Student: The surface this nanobody covers on its target, a YqcC-like domain-containing protein, is a largely hydrophobic stretch of helices and adjoining loops.

The target sequence is: MKQDIPLLALLDELELQMRTLGCWQHEMPSSQALASIEPFAIDTLEPQQWLQWVFLPKIRAMINAQQPLPSGFSMAAYFEQSWQQQAQFSALIAVIRRIDQEVA

The starting nanobody is: EVQLVESGGGLVKPGGSLRLSCAASGFTIIDYRMAWFRQAPGKEREFVSAILFEDLTLYADSVKGRFTISRDNAKNSLYLQMNSLRAEDTAVYYCAAHDIFRFSRRSTYWGQGTLVTVSS

This is the structural model for those sequences.
Amino acid sequence: MKQDIPLLALLDELELQMRTLGCWQHEMPSSQALASIEPFAIDTLEPQQWLQWVFLPKIRAMINAQQPLPSGFSMAAYFEQSWQQQAQFSALIAVIRRIDQEVA
Amino acid sequence: EVQLVESGGGLVKPGGSLRLSCAASGFTIIDYRMAWFRQAPGKEREFVSAILFEDLTLYADSVKGRFTISRDNAKNSLYLQMNSLRAEDTAVYYCAAHDIFRFSRRSTYWGQGTLVTVSS
């Protein structure tokens, strides 16, 4: 069941939490790193880099173009595993879980 | 059935030009990150160019200024315009479609490739 919060607002909250944690970067990764064909670009990007440079730009562009969003993807498990026992990421993980619920 | 079919490869002299095409079927290319890779004999496959967003294009340093990636959504096709070709551009060129929302090993579809040979 979808939540009342629009997906765009959840994406804005994701960015805000990343900036608050100090993991929002000003310099774009190399073209080689961004060209990764692995899930989550696990071979070339840190989890926060994938959110900032791959996930957020693509999903926002799809919403702005009114394209149908892909359904049934779930990403929270990856970030829960990656940031295991790092309490500072709790709020960020919570936002990621809500995004998963919205696209389920 | 998902398919990517490359065409436009061939033999060309150094300094020449070729235009590669990749026709996609079974999916809509606007939903995917589209890219070109190449593999020279005895070497690992390497990145050439990609379209990440409708307007954002990426190029390997070795091809910047010489190659131009583009797509035609109405024809569901991806293109690579290759100018000022050099012997080191000799390779099999592959079209790829990557779904960033698919978190499994099957997130990328590949074509069979088209051979580009640059020689005197």

How do they meet?

Tutor: The structures and outcomes here are all computed predictions, with nothing measured at the bench. Numbering runs sequentially along each chain, without an antibody scheme. The binder's CDR3 sets I100, F101 and F103 against mostly nonpolar target side chains. CDR1, CDR2 and some framework residues cover the target's segment from S31 to I37 and its helix around K58.

Student: What does the first round, F to L at position 101 of the binder, do?

Tutor: Predicted binding is much weaker. F101 nestles among the target's F55, K58, I59, M62, P70 and F73, whereas the leucine variant has no reliable placement. Leucine is probably too small to fill that hollow. The starting design remains the current lead.

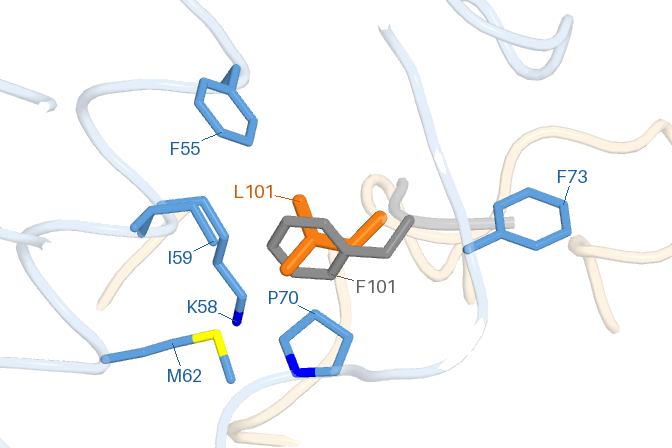
F to L at position 101, with the old side chain gray, the new one orange, and target residues including F55, M62 and F73 blue. Throughout, dashed lines are the polar contacts of just the one model drawn; the discussion ignores those that don't recur across predictions.

Student: What about L to I at position 52, L to F at position 58 and S to E at position 104?

Tutor: That combination underperforms badly in silico. In the current lead, both CDR2 leucines rest on target L34, L58 also meets target S31, and S104 grazes target P39. The variant's position is uncertain, and no single replacement can be blamed.

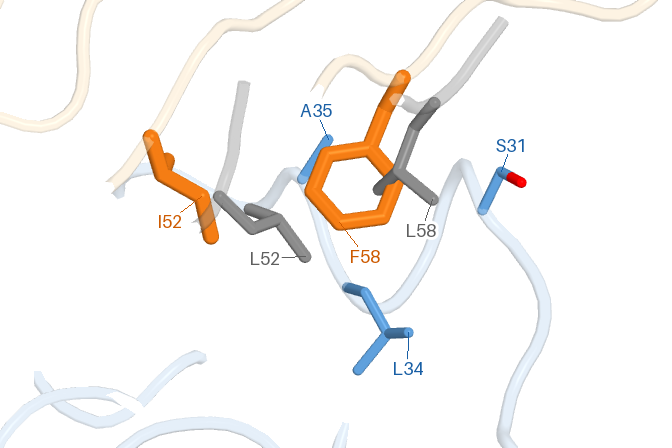
L to F at position 58 and L to I at position 52, with target S31, L34 and A35.

Student: And I to V at position 100, F to W at position 101 and S to L at position 104?

Tutor: Predicted binding is far weaker. I100 ordinarily lies against target V54 and K58, but this variant has no convincing fit. Tryptophan may be too bulky for the site of F101, though the accompanying replacements cloud that reading.

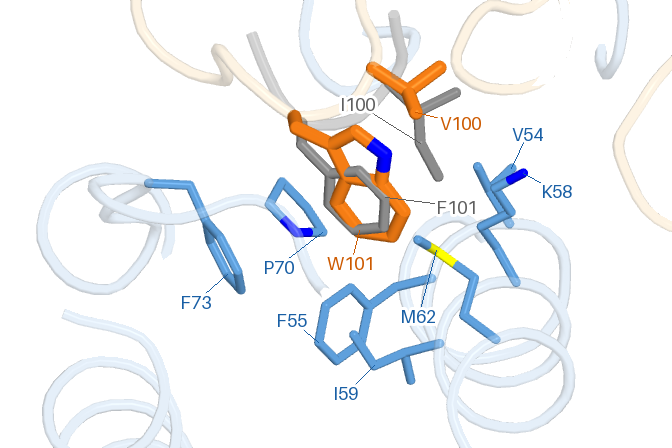
F to W at position 101 and I to V at position 100, with target V54, F55, K58 and F73.

Student: Next is R to L at position 33, H to E at position 98 and S to Y at position 104.

Tutor: It underperforms in silico by a wide margin, with no dependable pose. Binder R33 hydrogen-bonds to the backbone of target L34 and S36, and H98 leans on target I37. A leucine side chain cannot make those bonds, which may be part of the loss.

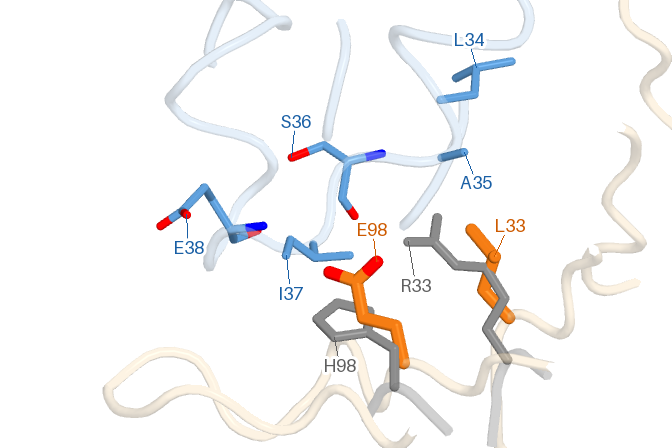
H to E at position 98 and R to L at position 33, with target L34 through E38.

Student: How does F to Y at position 103 fare?

Tutor: Much weaker binding is predicted. F103 sits among the target's F40, W50, F73, S74 and M75, and the variant cannot be placed with confidence. Tyrosine adds only a hydroxyl, suggesting that this site lacks room or a partner for one.

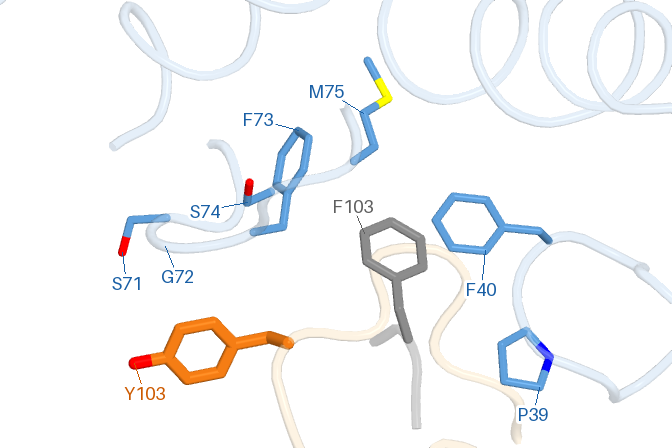
F to Y at position 103, overlaid on the earlier design's pose, with target F40, F73 and M75.

Student: What happens with R to N at position 102?

Tutor: Predicted binding is about the same, so the current lead stays. R102 only brushes target P39, and asparagine makes no lasting contact, so this side chain seems to contribute little. Elsewhere, binder L52 loses its contact with target L34.

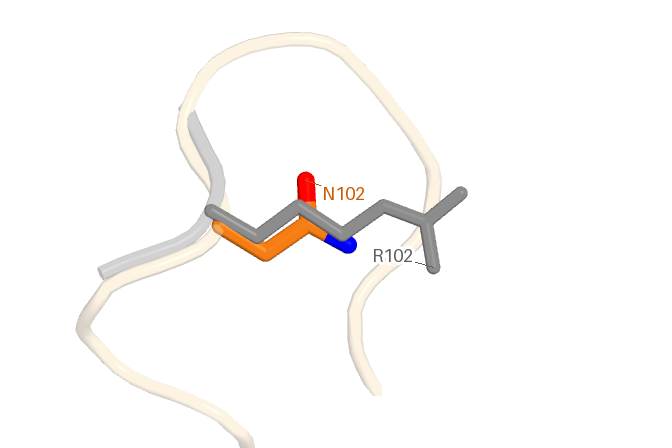
R to N at position 102, with no target residue near enough to draw.

Student: And I to R at position 100, F to E at position 101 and S to I at position 104?

Tutor: This design underperforms severely in silico and finds no clear pose. Two hydrophobic side chains around target V54, F55 and K58 become charged, and the cost of burying charges is a plausible cause.

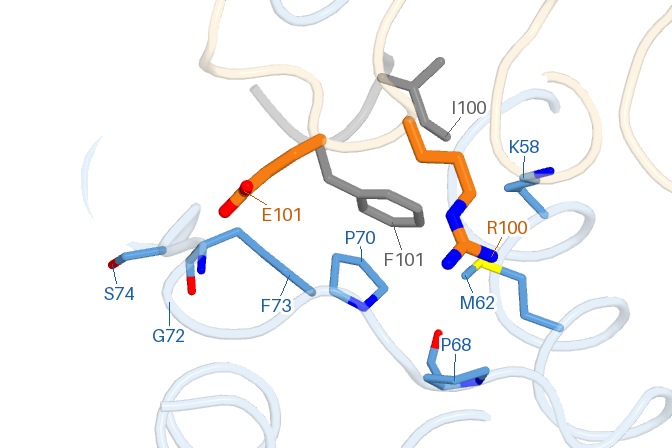
F to E at position 101 and I to R at position 100, overlaid on the earlier design's pose, with target K58, M62 and F73.

Student: What about L to D at position 58 alone?

Tutor: Predicted binding becomes far weaker. Leucine covers target S31 and L34, while the aspartate variant has no trustworthy placement. A short, charged side chain is probably a poor partner for the target's leucine.

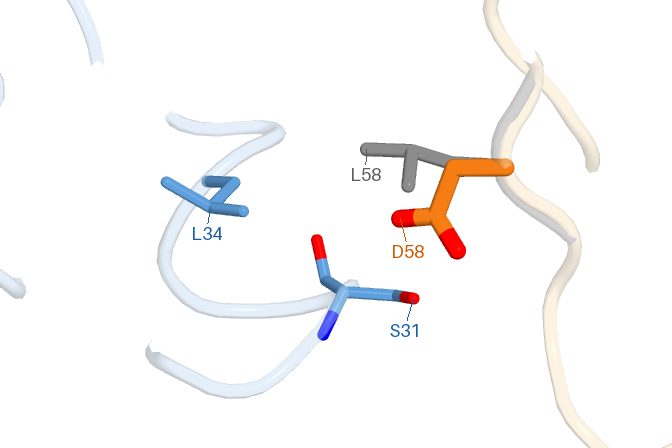
L to D at position 58, overlaid on the earlier design's pose, with target S31 and L34.

Student: Then H to Y at position 98?

Tutor: It underperforms in silico. Histidine fits against target I37, and with tyrosine the arrangement becomes uncertain. The larger ring may crowd that loop.

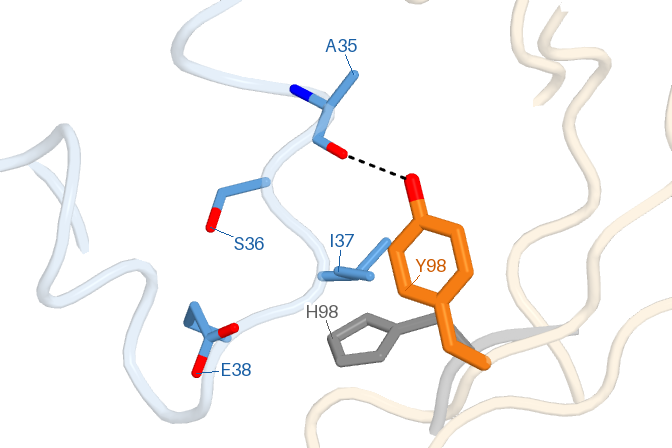
H to Y at position 98, with target A35 through E38.

Student: What comes of R to Y at position 33, I to L at position 100 and F to L at position 101?

Tutor: Binding is predicted to be weaker. The replacements affect both the bonds to target L34 and S36 and the packing around target K58, and no firm pose emerges. The contacts do not explain why the drop is smaller than with L101 alone.

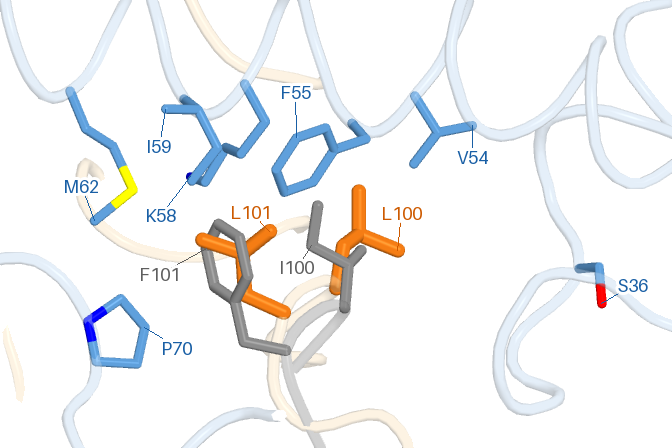
F to L at position 101 and I to L at position 100, with target V54, F55, K58 and M62.

Student: And L to R at position 58, I to L at position 100 and S to G at position 107?

Tutor: In silico, it underperforms heavily, and its placement is unresolved. Binder S107 only skims target I37, so disturbing the packing on target L34 or V54 seems the likelier cause, but this round cannot separate them.

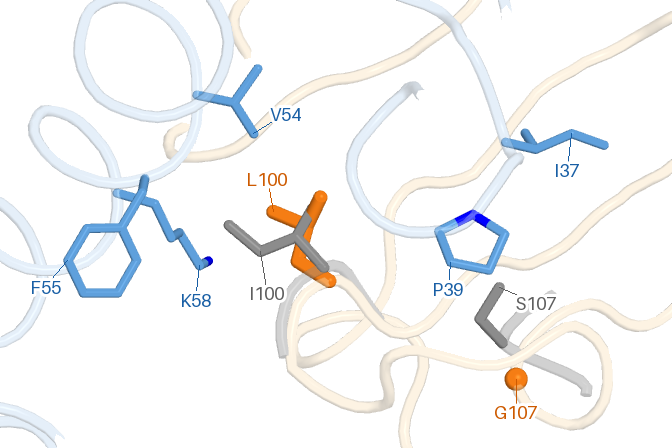
I to L at position 100 and S to G at position 107, with target I37, V54 and K58.

Student: What does L to S at position 52 do?

Tutor: Predicted binding is weaker. Serine gives up leucine's contact with target L34, although binder E54 now reaches target A61. The small polar side chain probably leaves a hydrophobic patch less well covered.

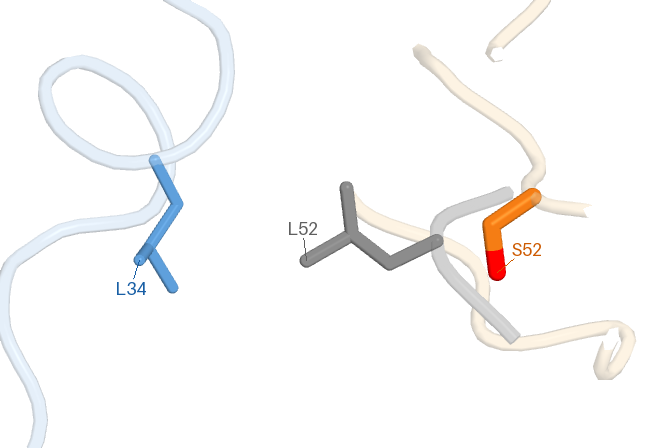
L to S at position 52, with target L34.

Student: How about F to Y at position 53?

Tutor: It outperforms the starting design in silico and becomes the current lead. Phenylalanine contacts target P57 and K58, while tyrosine keeps only P57. This CDR2 site evidently accepts a hydroxyl, but the contacts do not account for the gain.

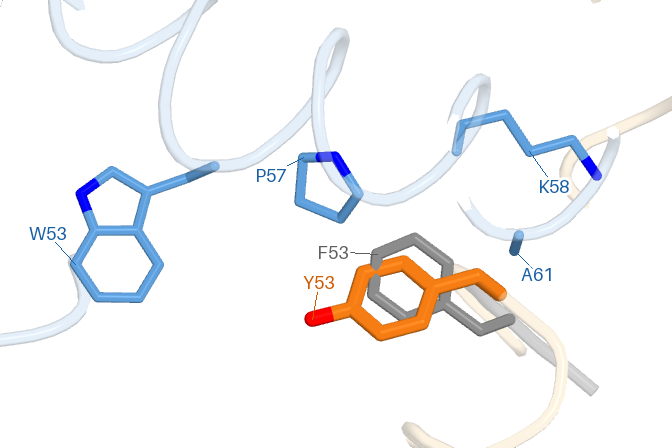
F to Y at position 53, with target W53, P57, K58 and A61.

Student: With Y53 kept, what about R to K at position 33, R to K at position 102 and S to T at position 104?

Tutor: Predicted binding is stronger, and all three carry forward. K33 keeps the hydrogen bonds to the backbone of target L34 and S36, but drops the contacts that arginine makes with target A35 in the Y53 design. K102 and T104 merely graze target P39.

Elsewhere, binder Y53 gains a hydrogen bond to the backbone of target W53 and regains target K58, while binder H98 bonds to the backbone of target I37. The interface may be settling more snugly, though no one replacement can take the credit.

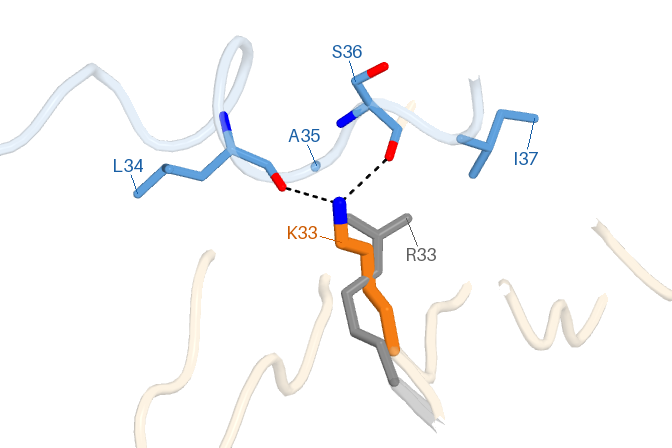
R to K at position 33, with target L34 through I37.

Student: And I to V at position 100 by itself?

Tutor: The two designs are level in silico, and I100 stays. Valine touches the same target residues, V54 and K58, so a slightly smaller branched side chain appears sufficient. That points toward W101 or L104 in the earlier combination with V100, although the background differs.

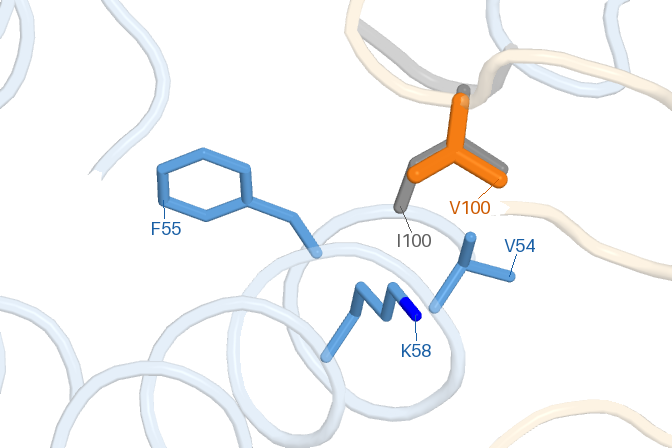
I to V at position 100, with target V54, F55 and K58.

Student: What follows from R to D at position 106?

Tutor: Stronger binding is predicted, making this the current lead. Neither side chain holds a steady contact with the target, so contacts offer no explanation. An effect on CDR3 shape or overall charge is possible.

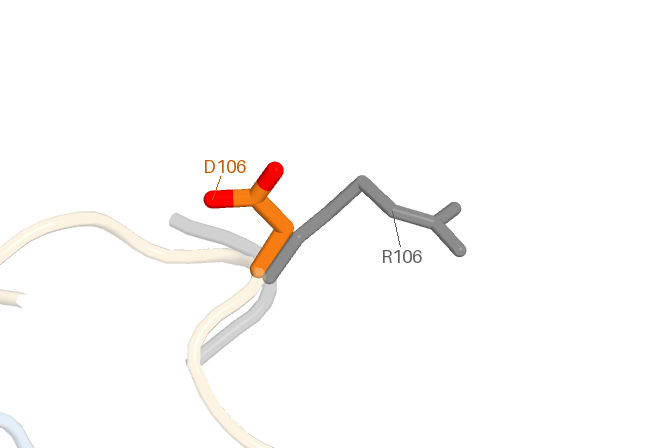
R to D at position 106, with no target residue close enough to show.

Student: What about H to D at position 98?

Tutor: It underperforms the current lead in silico. Histidine both presses against target I37 and bonds to its backbone, whereas aspartate hardly reaches target S36 and I37. Binder T108 also loses its packing against I37. Aspartate seems too short to do either of histidine's jobs.

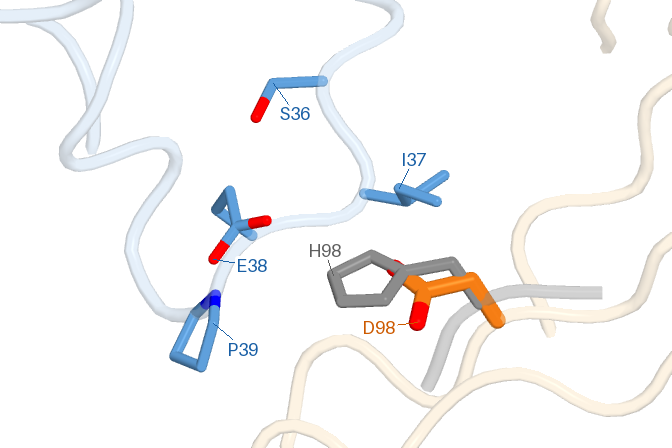
H to D at position 98, with target S36 through P39.

Student: And H to L at position 98?

Tutor: Here predicted binding is much weaker. Leucine still lies against target I37 but cannot form the hydrogen bond. Together with the tyrosine and aspartate results, this suggests the site needs histidine's particular mix of size and polarity.

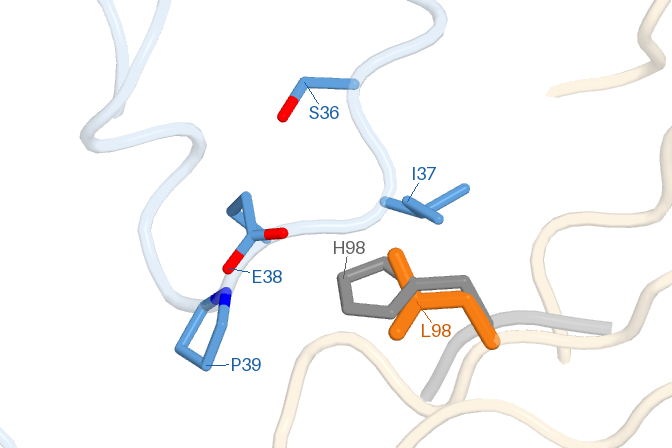
H to L at position 98, with target S36 through P39.

Student: How does I to Q at position 30 turn out?

Tutor: Predicted binding is essentially unchanged, so I30 stays. The hydrogen bond to target K58 uses the binder's backbone and survives. Glutamine adds a contact with target Q67 while binder L56 loses one with target M28, perhaps an even trade.

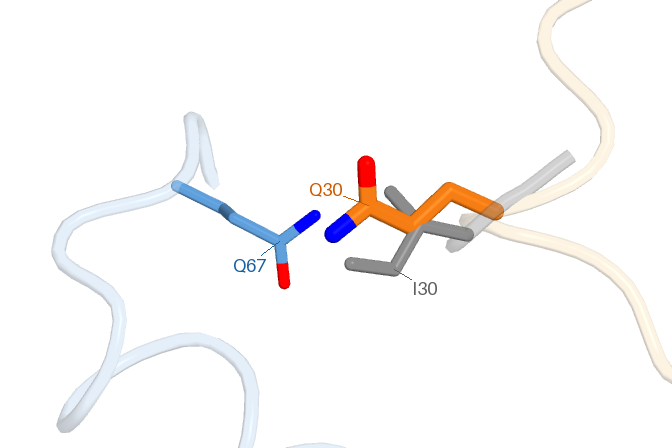
I to Q at position 30, with target Q67.

Student: Which design comes out best overall?

Tutor: The one carrying K33, Y53, K102, T104 and D106. It far outperforms the start in silico, and its interface is predicted with confidence.

Its sequence is: EVQLVESGGGLVKPGGSLRLSCAASGFTIIDYKMAWFRQAPGKEREFVSAILYEDLTLYADSVKGRFTISRDNAKNSLYLQMNSLRAEDTAVYYCAAHDIFKFTRDSTYWGQGTLVTVSS

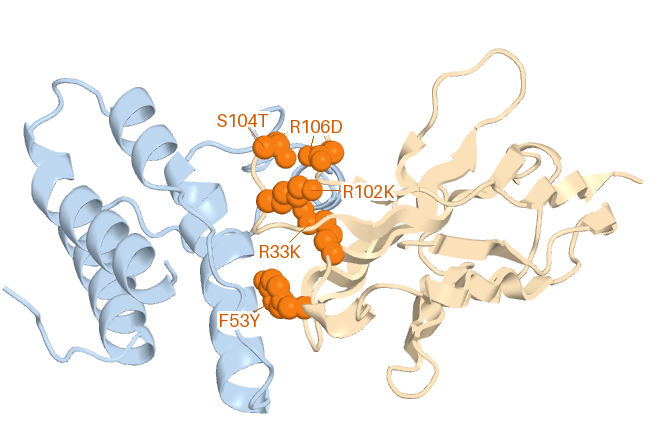
The whole final complex, with the target pale blue, the binder pale orange and side chains that differ from the start as orange spheres.

Student: So what does this target want from a binder?

Tutor: The predictions favor phenylalanines at binder positions 101 and 103, filling the hydrophobic sites around target F55 and F40, with isoleucine or valine at 100. They favor leucines at 52 and 58 over target L34, and the modelled interface keeps framework F37 and W110 against target I37. Around that packing, binder K33, Y53, H98 and T108 supply hydrogen bonds to the target's backbone. Aspartate is preferred to arginine at 106, while 30 and 102 allow some variety.

They argue against shrinking F101 to leucine, adding a hydroxyl to F103, putting small polar or charged side chains at 52 or 58, and trading H98 for a larger, acidic or purely hydrophobic residue.